# Mutations in a minibinder against a CHP02436-containing protein

The target is a CHP02436-containing protein from Gemmatirosa kalamazoonensis.

Target sequence: MAEGDSFRDLRVWQEAQMLARDVNRVVRAFPPTHADLADQMRRAARSVHANIAEGNGKSSRRDYVRLLYDSRASLQEVESDVEALRDTDLATAADVAQMHTRARHVGVLLNALIRSLKPPPNS

Starting minibinder: MDFEDEVDEAQDRLYKILEKIVYDGEPLTAEDIEIMESSLRVVEEYLEENPDDFDASEAIEQVREFAL

Modelled complex:
Amino acid sequence: MAEGDSFRDLRVWQEAQMLARDVNRVVRAFPPTHADLADQMRRAARSVHANIAEGNGKSSRRDYVRLLYDSRASLQEVESDVEALRDTDLATAADVAQMHTRARHVGVLLNALIRSLKPPPNS
Amino acid sequence: MDFEDEVDEAQDRLYKILEKIVYDGEPLTAEDIEIMESSLRVVEEYLEENPDDFDASEAIEQVREFAL
Repeated sequence: MAEGDSFRDLRVWQEAQMLARDVNRVVRAFPPTHADLADQMRRAARSVHANIAEGNGKSSRRDYVRLLYDSRASLQEVESDVEALRDTDLATAADVAQMHTRARHVGVLLNALIRSLKPPPNS
Repeated sequence: MDFEDEVDEAQDRLYKILEKIVYDGEPLTAEDIEIMESSLRVVEEYLEENPDDFDASEAIEQVREFAL
């Protein structure tokens, strides 16, 4: 009953967890005037890996894919917020670049996973 | 196999190449590049008539970012 149940073996989940760690580290240093942005970014980054894990636990492929699309939407929110940081003093350029690169890698792996779960094309 | 099946398979080939770059960290071979270029032509042709297909557009964007 435990074989193949581990979302922890999914590289996309591992990378999404690392993304969330990077985001948490960066937003922890935000001043109180940007607490809402910090909370938003933290929640979006958590949703990326949480939706992957929840989807992996579904019994149907359709439900799994639905959750992966939710994960992709959260990832796009993270990407948008990370790009917005470029115009601020809230994070270093190195931290922004690191989060951006990892988010883009998660996006590739997430799309690859979604495609692996698509049913065969109809004739 | 109809054209939509061909477009679907082309996207699968593009994501195999992207995973090789992003996940495995391996360089592309000459054969990989040929596969990538032929698959891009198929997906780009599809997008001319289906410009609002997000998944196909995303595949092209990601290939442009990581492989080109």

All structures and effects on binding described here are computed estimates, not measurements.

## Binder helices 1 and 3 at target Arg115 and Arg104

Predicted affinity following Gln11Met and Glu61Ser turns out higher, and this variant becomes the running best. In binder helix 1, Met11 lies against target Arg115 as glutamine did, offering a greasier partner for the arginine's carbon stem. In helix 3, Ser61 hydrogen-bonds to target Arg104, which glutamate only grazed. Either change could supply the gain.

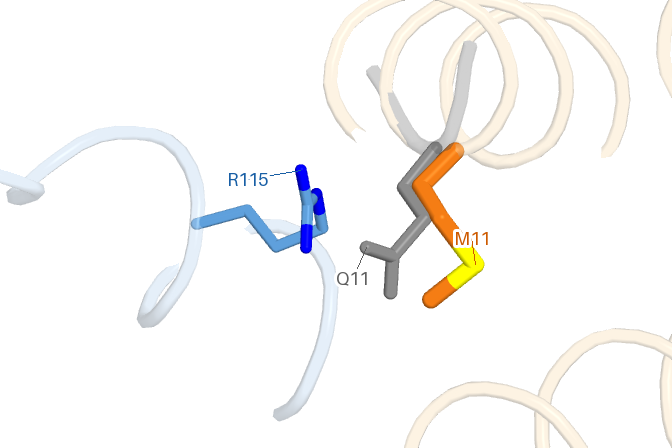
Gln11Met beside target Arg115, with the old side chain gray, the new one orange and target residues blue. Throughout, dashed lines are the polar contacts of just the one model drawn; the text counts only contacts that most of the models share.

Tyr15Lys, Leu18Ile, Asp55Glu and Glu58Asn together appear highly detrimental to predicted binding. The variant cannot be placed reliably, so only the former contacts offer clues. Binder Tyr15 hydrogen-bonds to target Asn111 and covers Ala112 and Arg115, while binder Glu58 forms a salt bridge with target Arg104. Replacing that ring with a positive charge and neutralizing that acid are plausible causes.

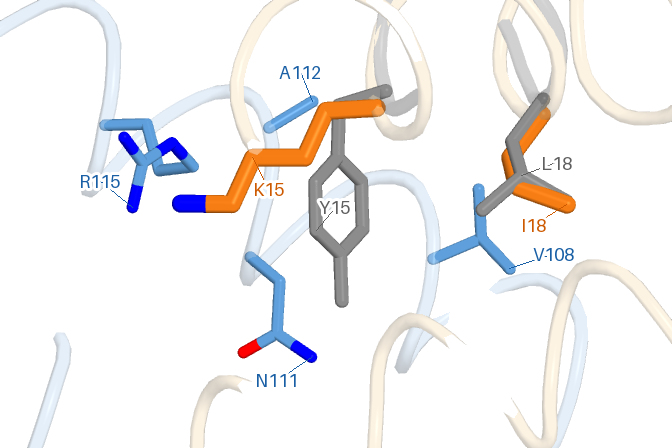
Tyr15Lys and Leu18Ile overlaid on the earlier pose, near target Val108, Asn111, Ala112 and Arg115.

As a variant of the running best, Phe54Asp with Ser61Ala, Gln62Leu and Glu65Arg is predicted to be a much weaker binder. No dependable complex emerges. The mutations remove the ring resting on target Arg72 and the groups that hydrogen-bond to target Arg104 and Asn111. They also turn an acidic partner of Arg104 into a like charge, which may repel it.

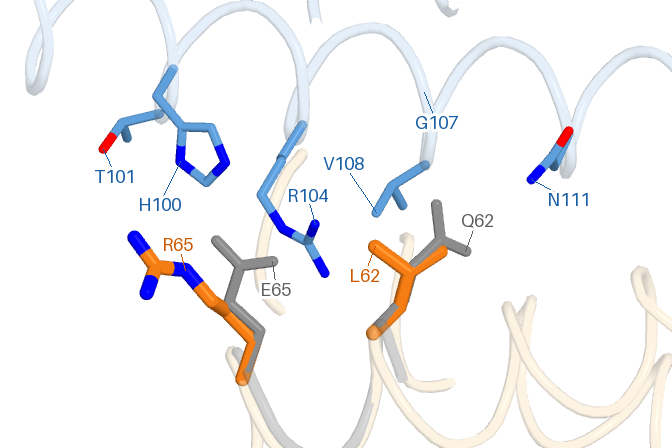
Gln62Leu and Glu65Arg among target His100, Thr101, Arg104, Gly107, Val108 and Asn111.

Once Asp8Trp and Phe66Trp are introduced, the modelled interaction weakens. Binder Trp8 spreads over the target loop from Lys118 to Pro121 but gives up aspartate's salt bridges to Arg115 and Lys118. Binder Trp66 reaches target Thr101 and leaves Val108, and binder Gln62 loses its hydrogen bond to target Asn111. The added aromatic surface apparently does not repay these losses.

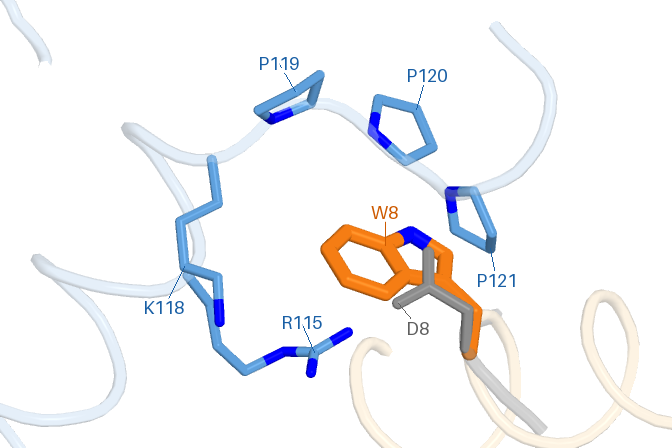
Asp8Trp against target Arg115, Lys118, Pro119, Pro120 and Pro121.

Computed affinity following Glu58Gly and Glu65Asp turns out far lower. Both binder glutamates form salt bridges with target Arg104, and neither replacement does. Glycine has no side chain and tends to destabilize helices, while aspartate still touches the arginine but seems too short to pair with its charge. Binder Phe54 also slips off target Arg72.

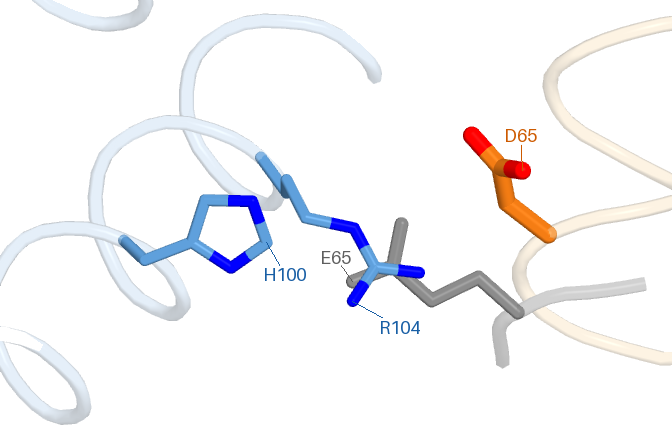
Glu65Asp near target His100 and Arg104.

## The patch around target Val108 and its flanks

The pairing of Leu18Glu and Glu58Ser appears severely detrimental to binding in the prediction, which finds no trustworthy arrangement of the chains. Binder Leu18 only brushes target Val108, but a charge is a poor match for that nonpolar neighbour. Serine at binder position 58 again removes an acidic partner of target Arg104.

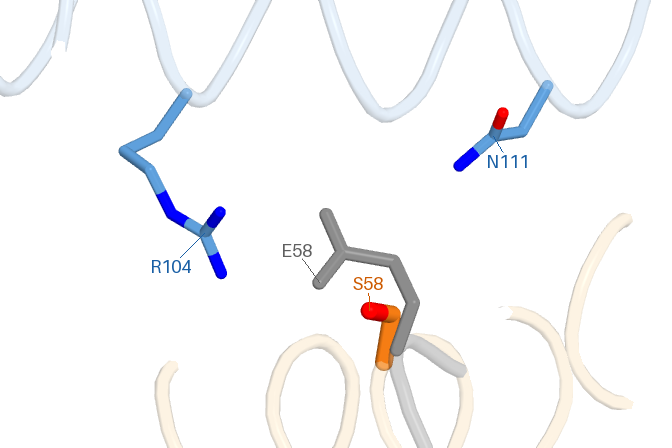
Glu58Ser overlaid on the earlier pose, near target Arg104 and Asn111.

With Asp8Gln and Val22Thr, the variant is expected to be a weaker binder than the running best. Binder Gln8 hydrogen-bonds to target Arg115 but, being neutral, forms no salt bridge there or with Lys118. Binder Thr22 keeps target His105 and Val108, loses Leu109 and brings a hydroxyl into a largely nonpolar patch. Binder Glu58 also sits close to the like-charged target Glu79.

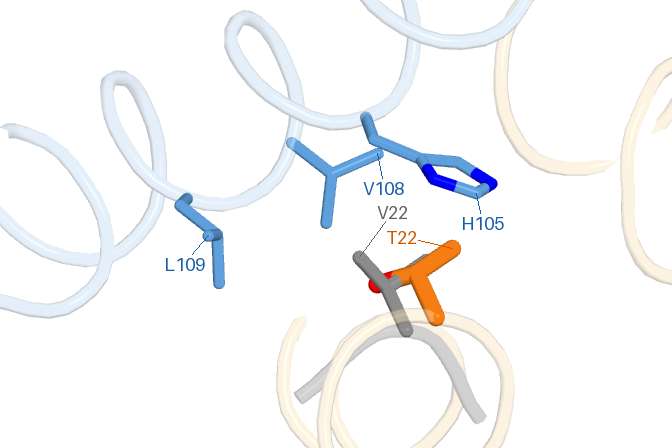
Val22Thr beside target His105, Val108 and Leu109.

Once Met11Ala and Ser61Thr are introduced, the predicted interaction weakens. Binder Ala11 still meets target Arg115, with less surface to offer. Binder Thr61 retains a hydroxyl yet only skims target Arg104, perhaps because its branched side chain orients that group differently. A new contact between binder Asp5 and target Pro121 does not compensate.

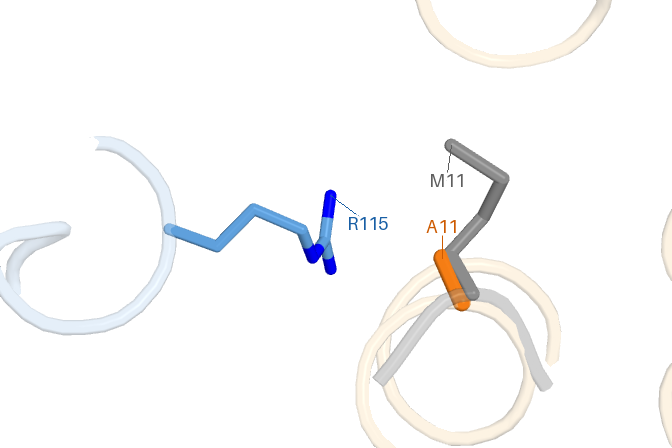
Met11Ala beside target Arg115.

Modelled affinity following Tyr15Trp, Leu18Lys, Glu65Pro and Phe66Tyr turns out far lower, with no credible docking. Proline probably disturbs binder helix 3, besides removing a salt bridge to target Arg104. Tryptophan lacks the tyrosine hydroxyl that could bond to target Asn111, and both lysine and the new Tyr66 add polarity near target Val108. These effects cannot be separated.

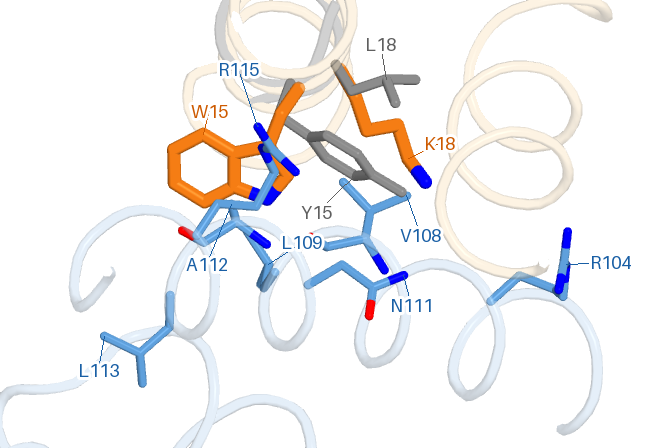
Tyr15Trp and Leu18Lys overlaid on the earlier pose, with target Arg104, Val108, Leu109, Asn111, Ala112, Leu113 and Arg115.

Leu18Met with Glu58Tyr appears strongly detrimental to computed binding. Binder Met18 engages target Val108 more fully than leucine did, although binder Gln62 loses its contact with that valine. Binder Tyr58 lies against target Asn111 in place of the salt bridge to Arg104. Every replacement of Glu58 so far accompanies a large decline, suggesting that its charge matters.

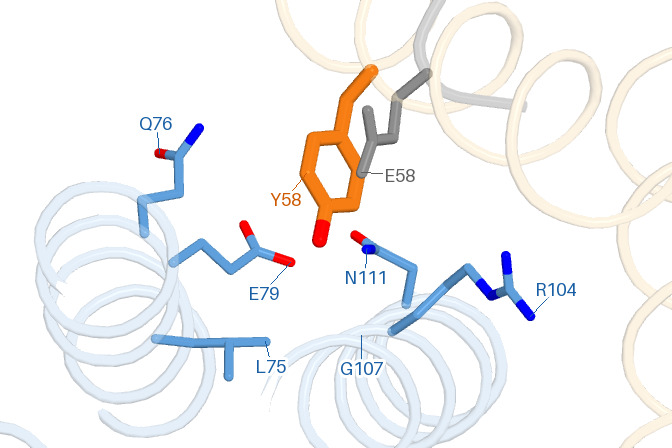
Glu58Tyr among target Leu75, Gln76, Glu79, Arg104, Gly107 and Asn111.

As a variant of the running best, Asp8Trp with Val22Ile is a weaker binder in the model. Binder Trp8 again trades salt bridges for contact with the target's proline-rich loop. Binder Ile22, although larger than valine, does not reach target Leu109. Binder Tyr15 and Leu18 settle onto target Val108, but the missing charge at position 8, shared with the earlier tryptophan and glutamine variants, may outweigh this.

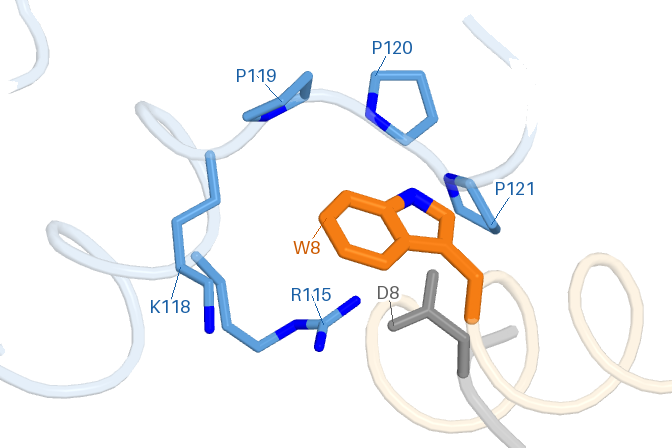
Asp8Trp beside target Arg115 and the loop from Lys118 to Pro121.

Once Met11Tyr and Leu18Trp are introduced, the predicted interaction weakens sharply and the binder's placement becomes uncertain. Large rings replace aliphatic side chains facing target Arg115 and Val108. They may crowd the interface or disturb the binder's own fold, but no reliable contacts are available to test either idea.

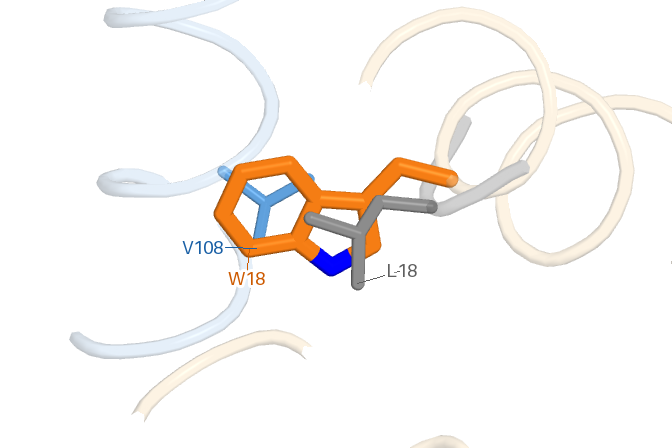
Leu18Trp overlaid on the earlier pose, near target Val108.

Predicted affinity following Tyr23Gln and Gln62Leu turns out higher, and both are carried into the running best. Binder Gln23 stays against target Arg11 and Leu109, without the former backbone hydrogen bond to Arg11. Binder Leu62 gives up the hydrogen bond to target Asn111 and nestles against Arg104 and Val108, where a nonpolar side chain plausibly fits better. Binder Leu18 also closes onto Val108, and binder Glu65 hydrogen-bonds to target His100. The earlier decline in a variant containing Gln62Leu therefore probably stems from its companion mutations.

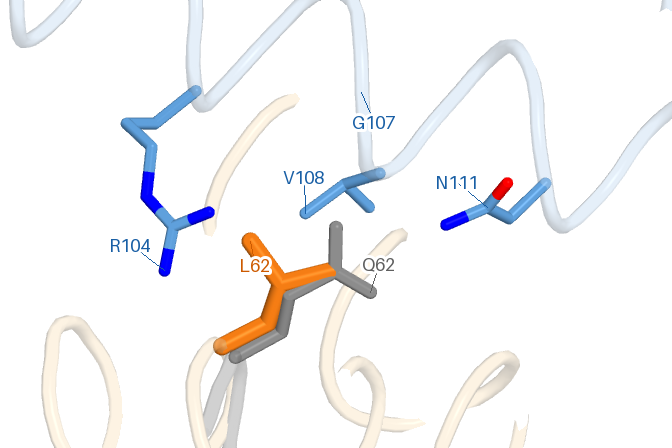
Gln62Leu among target Arg104, Gly107, Val108 and Asn111.

Tyr15Trp, Asp55Glu, Ser61Ala and Glu65Lys together appear very detrimental to modelled binding, leaving the complex poorly defined. Alanine cannot keep serine's hydrogen bond to target Arg104, and lysine reverses the charge of an acid that engages both Arg104 and His100. The other mutations may also unsettle the contacts with target Asn111 and Arg72.

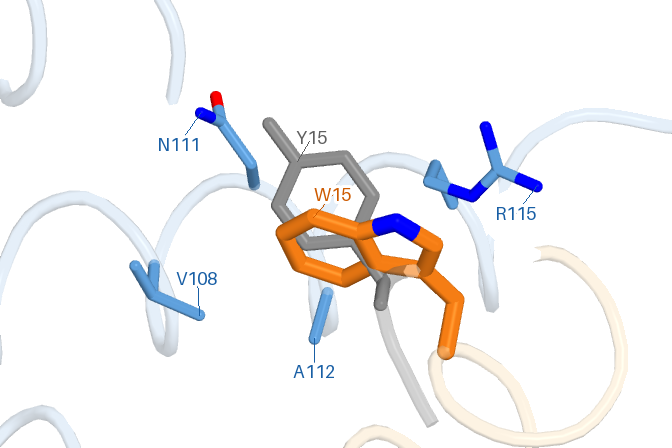
Tyr15Trp near target Val108, Asn111, Ala112 and Arg115.

## The rim at target Leu109 and the binder's outer surface

As a variant of the running best, Glu6Met with Glu19Val, Glu37Asp and Leu68Met is predicted to be a stronger binder, and all four mutations are retained. Only binder position 19 touches the target consistently: glutamate lay against target Ala112, whereas valine meets Leu109. Exchanging a charge for a nonpolar side chain beside these residues is the likeliest explanation, though indirect effects of the other mutations remain possible.

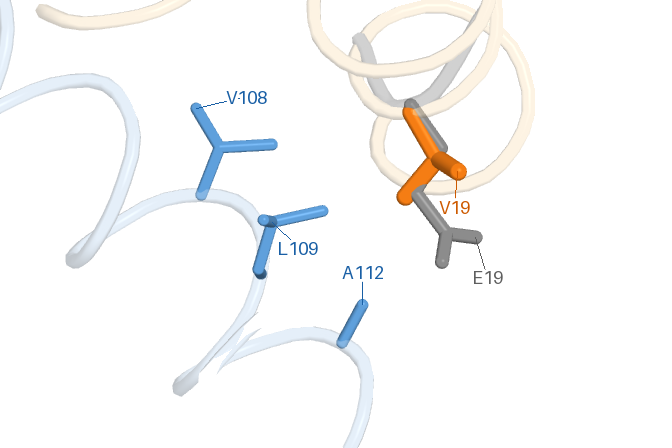
Glu19Val beside target Val108, Leu109 and Ala112.

Once Asp2Ser and Phe3Leu are introduced, the computed interaction persists essentially unaltered, and the running best is kept. Neither binder position makes lasting contact with the target before or after mutation. Binder Val22 loses touch with target Leu109, so that contact alone may count for little.

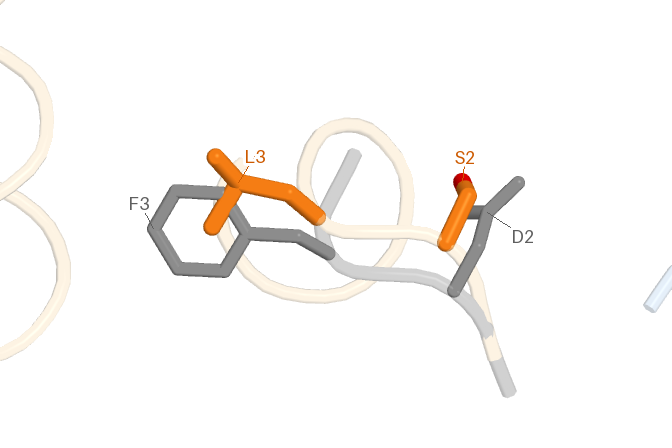
Asp2Ser and Phe3Leu, with no target residue close enough to be drawn.

Expected affinity following Gln23Arg, Pro27Glu, Glu49Gln and Leu62His turns out lower. Binder Arg23 gains a backbone hydrogen bond to target Arg11 and reaches Leu109, but brings positive charges together, and binder Val19 loses Leu109. The more polar binder His62 keeps target Val108 while exchanging Arg104 for Gly107. Binder positions 27 and 49 stay clear of the target, so the changes at 23 and 62 are the more likely causes.

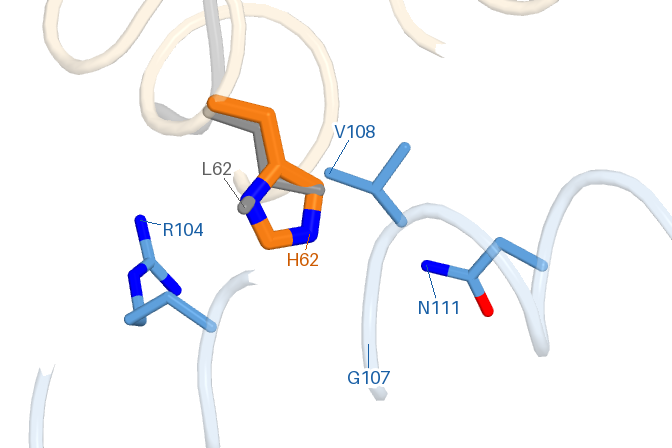
Leu62His among target Arg104, Gly107, Val108 and Asn111.

## The complete interface

The best design overall carries Glu6Met, Gln11Met, Glu19Val, Tyr23Gln, Glu37Asp, Glu61Ser, Gln62Leu and Leu68Met. Its interface is modelled with confidence, and it is predicted to bind far better than the starting design.

Final sequence: MDFEDMVDEAMDRLYKILVKIVQDGEPLTAEDIEIMDSSLRVVEEYLEENPDDFDASEAISLVREFAM

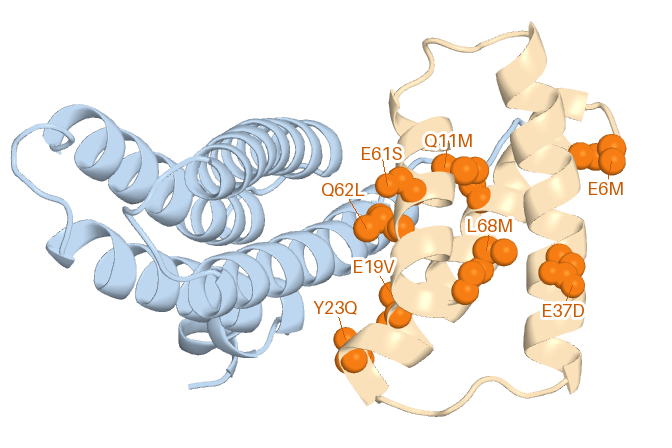
The whole final complex, with the target pale blue, the binder pale orange and side chains that differ from the start as orange spheres.

The predictions favor a nonpolar centre flanked by acids that meet the target's arginines. Because every variant combines mutations, preferences at individual positions remain inferences.

At the centre, target Val108 and Leu109 suit the aliphatic binder residues Leu18, Val19, Val22 and Leu62, with Phe66 spanning target Arg104, His105 and Val108. Binder Tyr15 supplies both a ring for this surface and a hydrogen bond to target Asn111. At the rim, neutral binder Gln23 is sufficient beside target Arg11.

On one flank, target Arg104 favors full-length glutamates at binder positions 58 and 65 and a small hydroxyl side chain, serine, at 61. Nearby, target Arg72 is met by binder Phe54 and Asp55. On the other flank, target Arg115 pairs with binder Asp8 and the unvaried Asp12, with flexible, nonpolar Met11 alongside; Asp8 also reaches target Lys118.

The predictions argue against neutralizing, shortening or reversing the acids around target Arg104, trading binder Asp8 for aromatic bulk, replacing binder Tyr15, and placing charges or larger rings against target Val108. Extra contacts gained at the expense of a salt bridge do not improve predicted binding in these variants.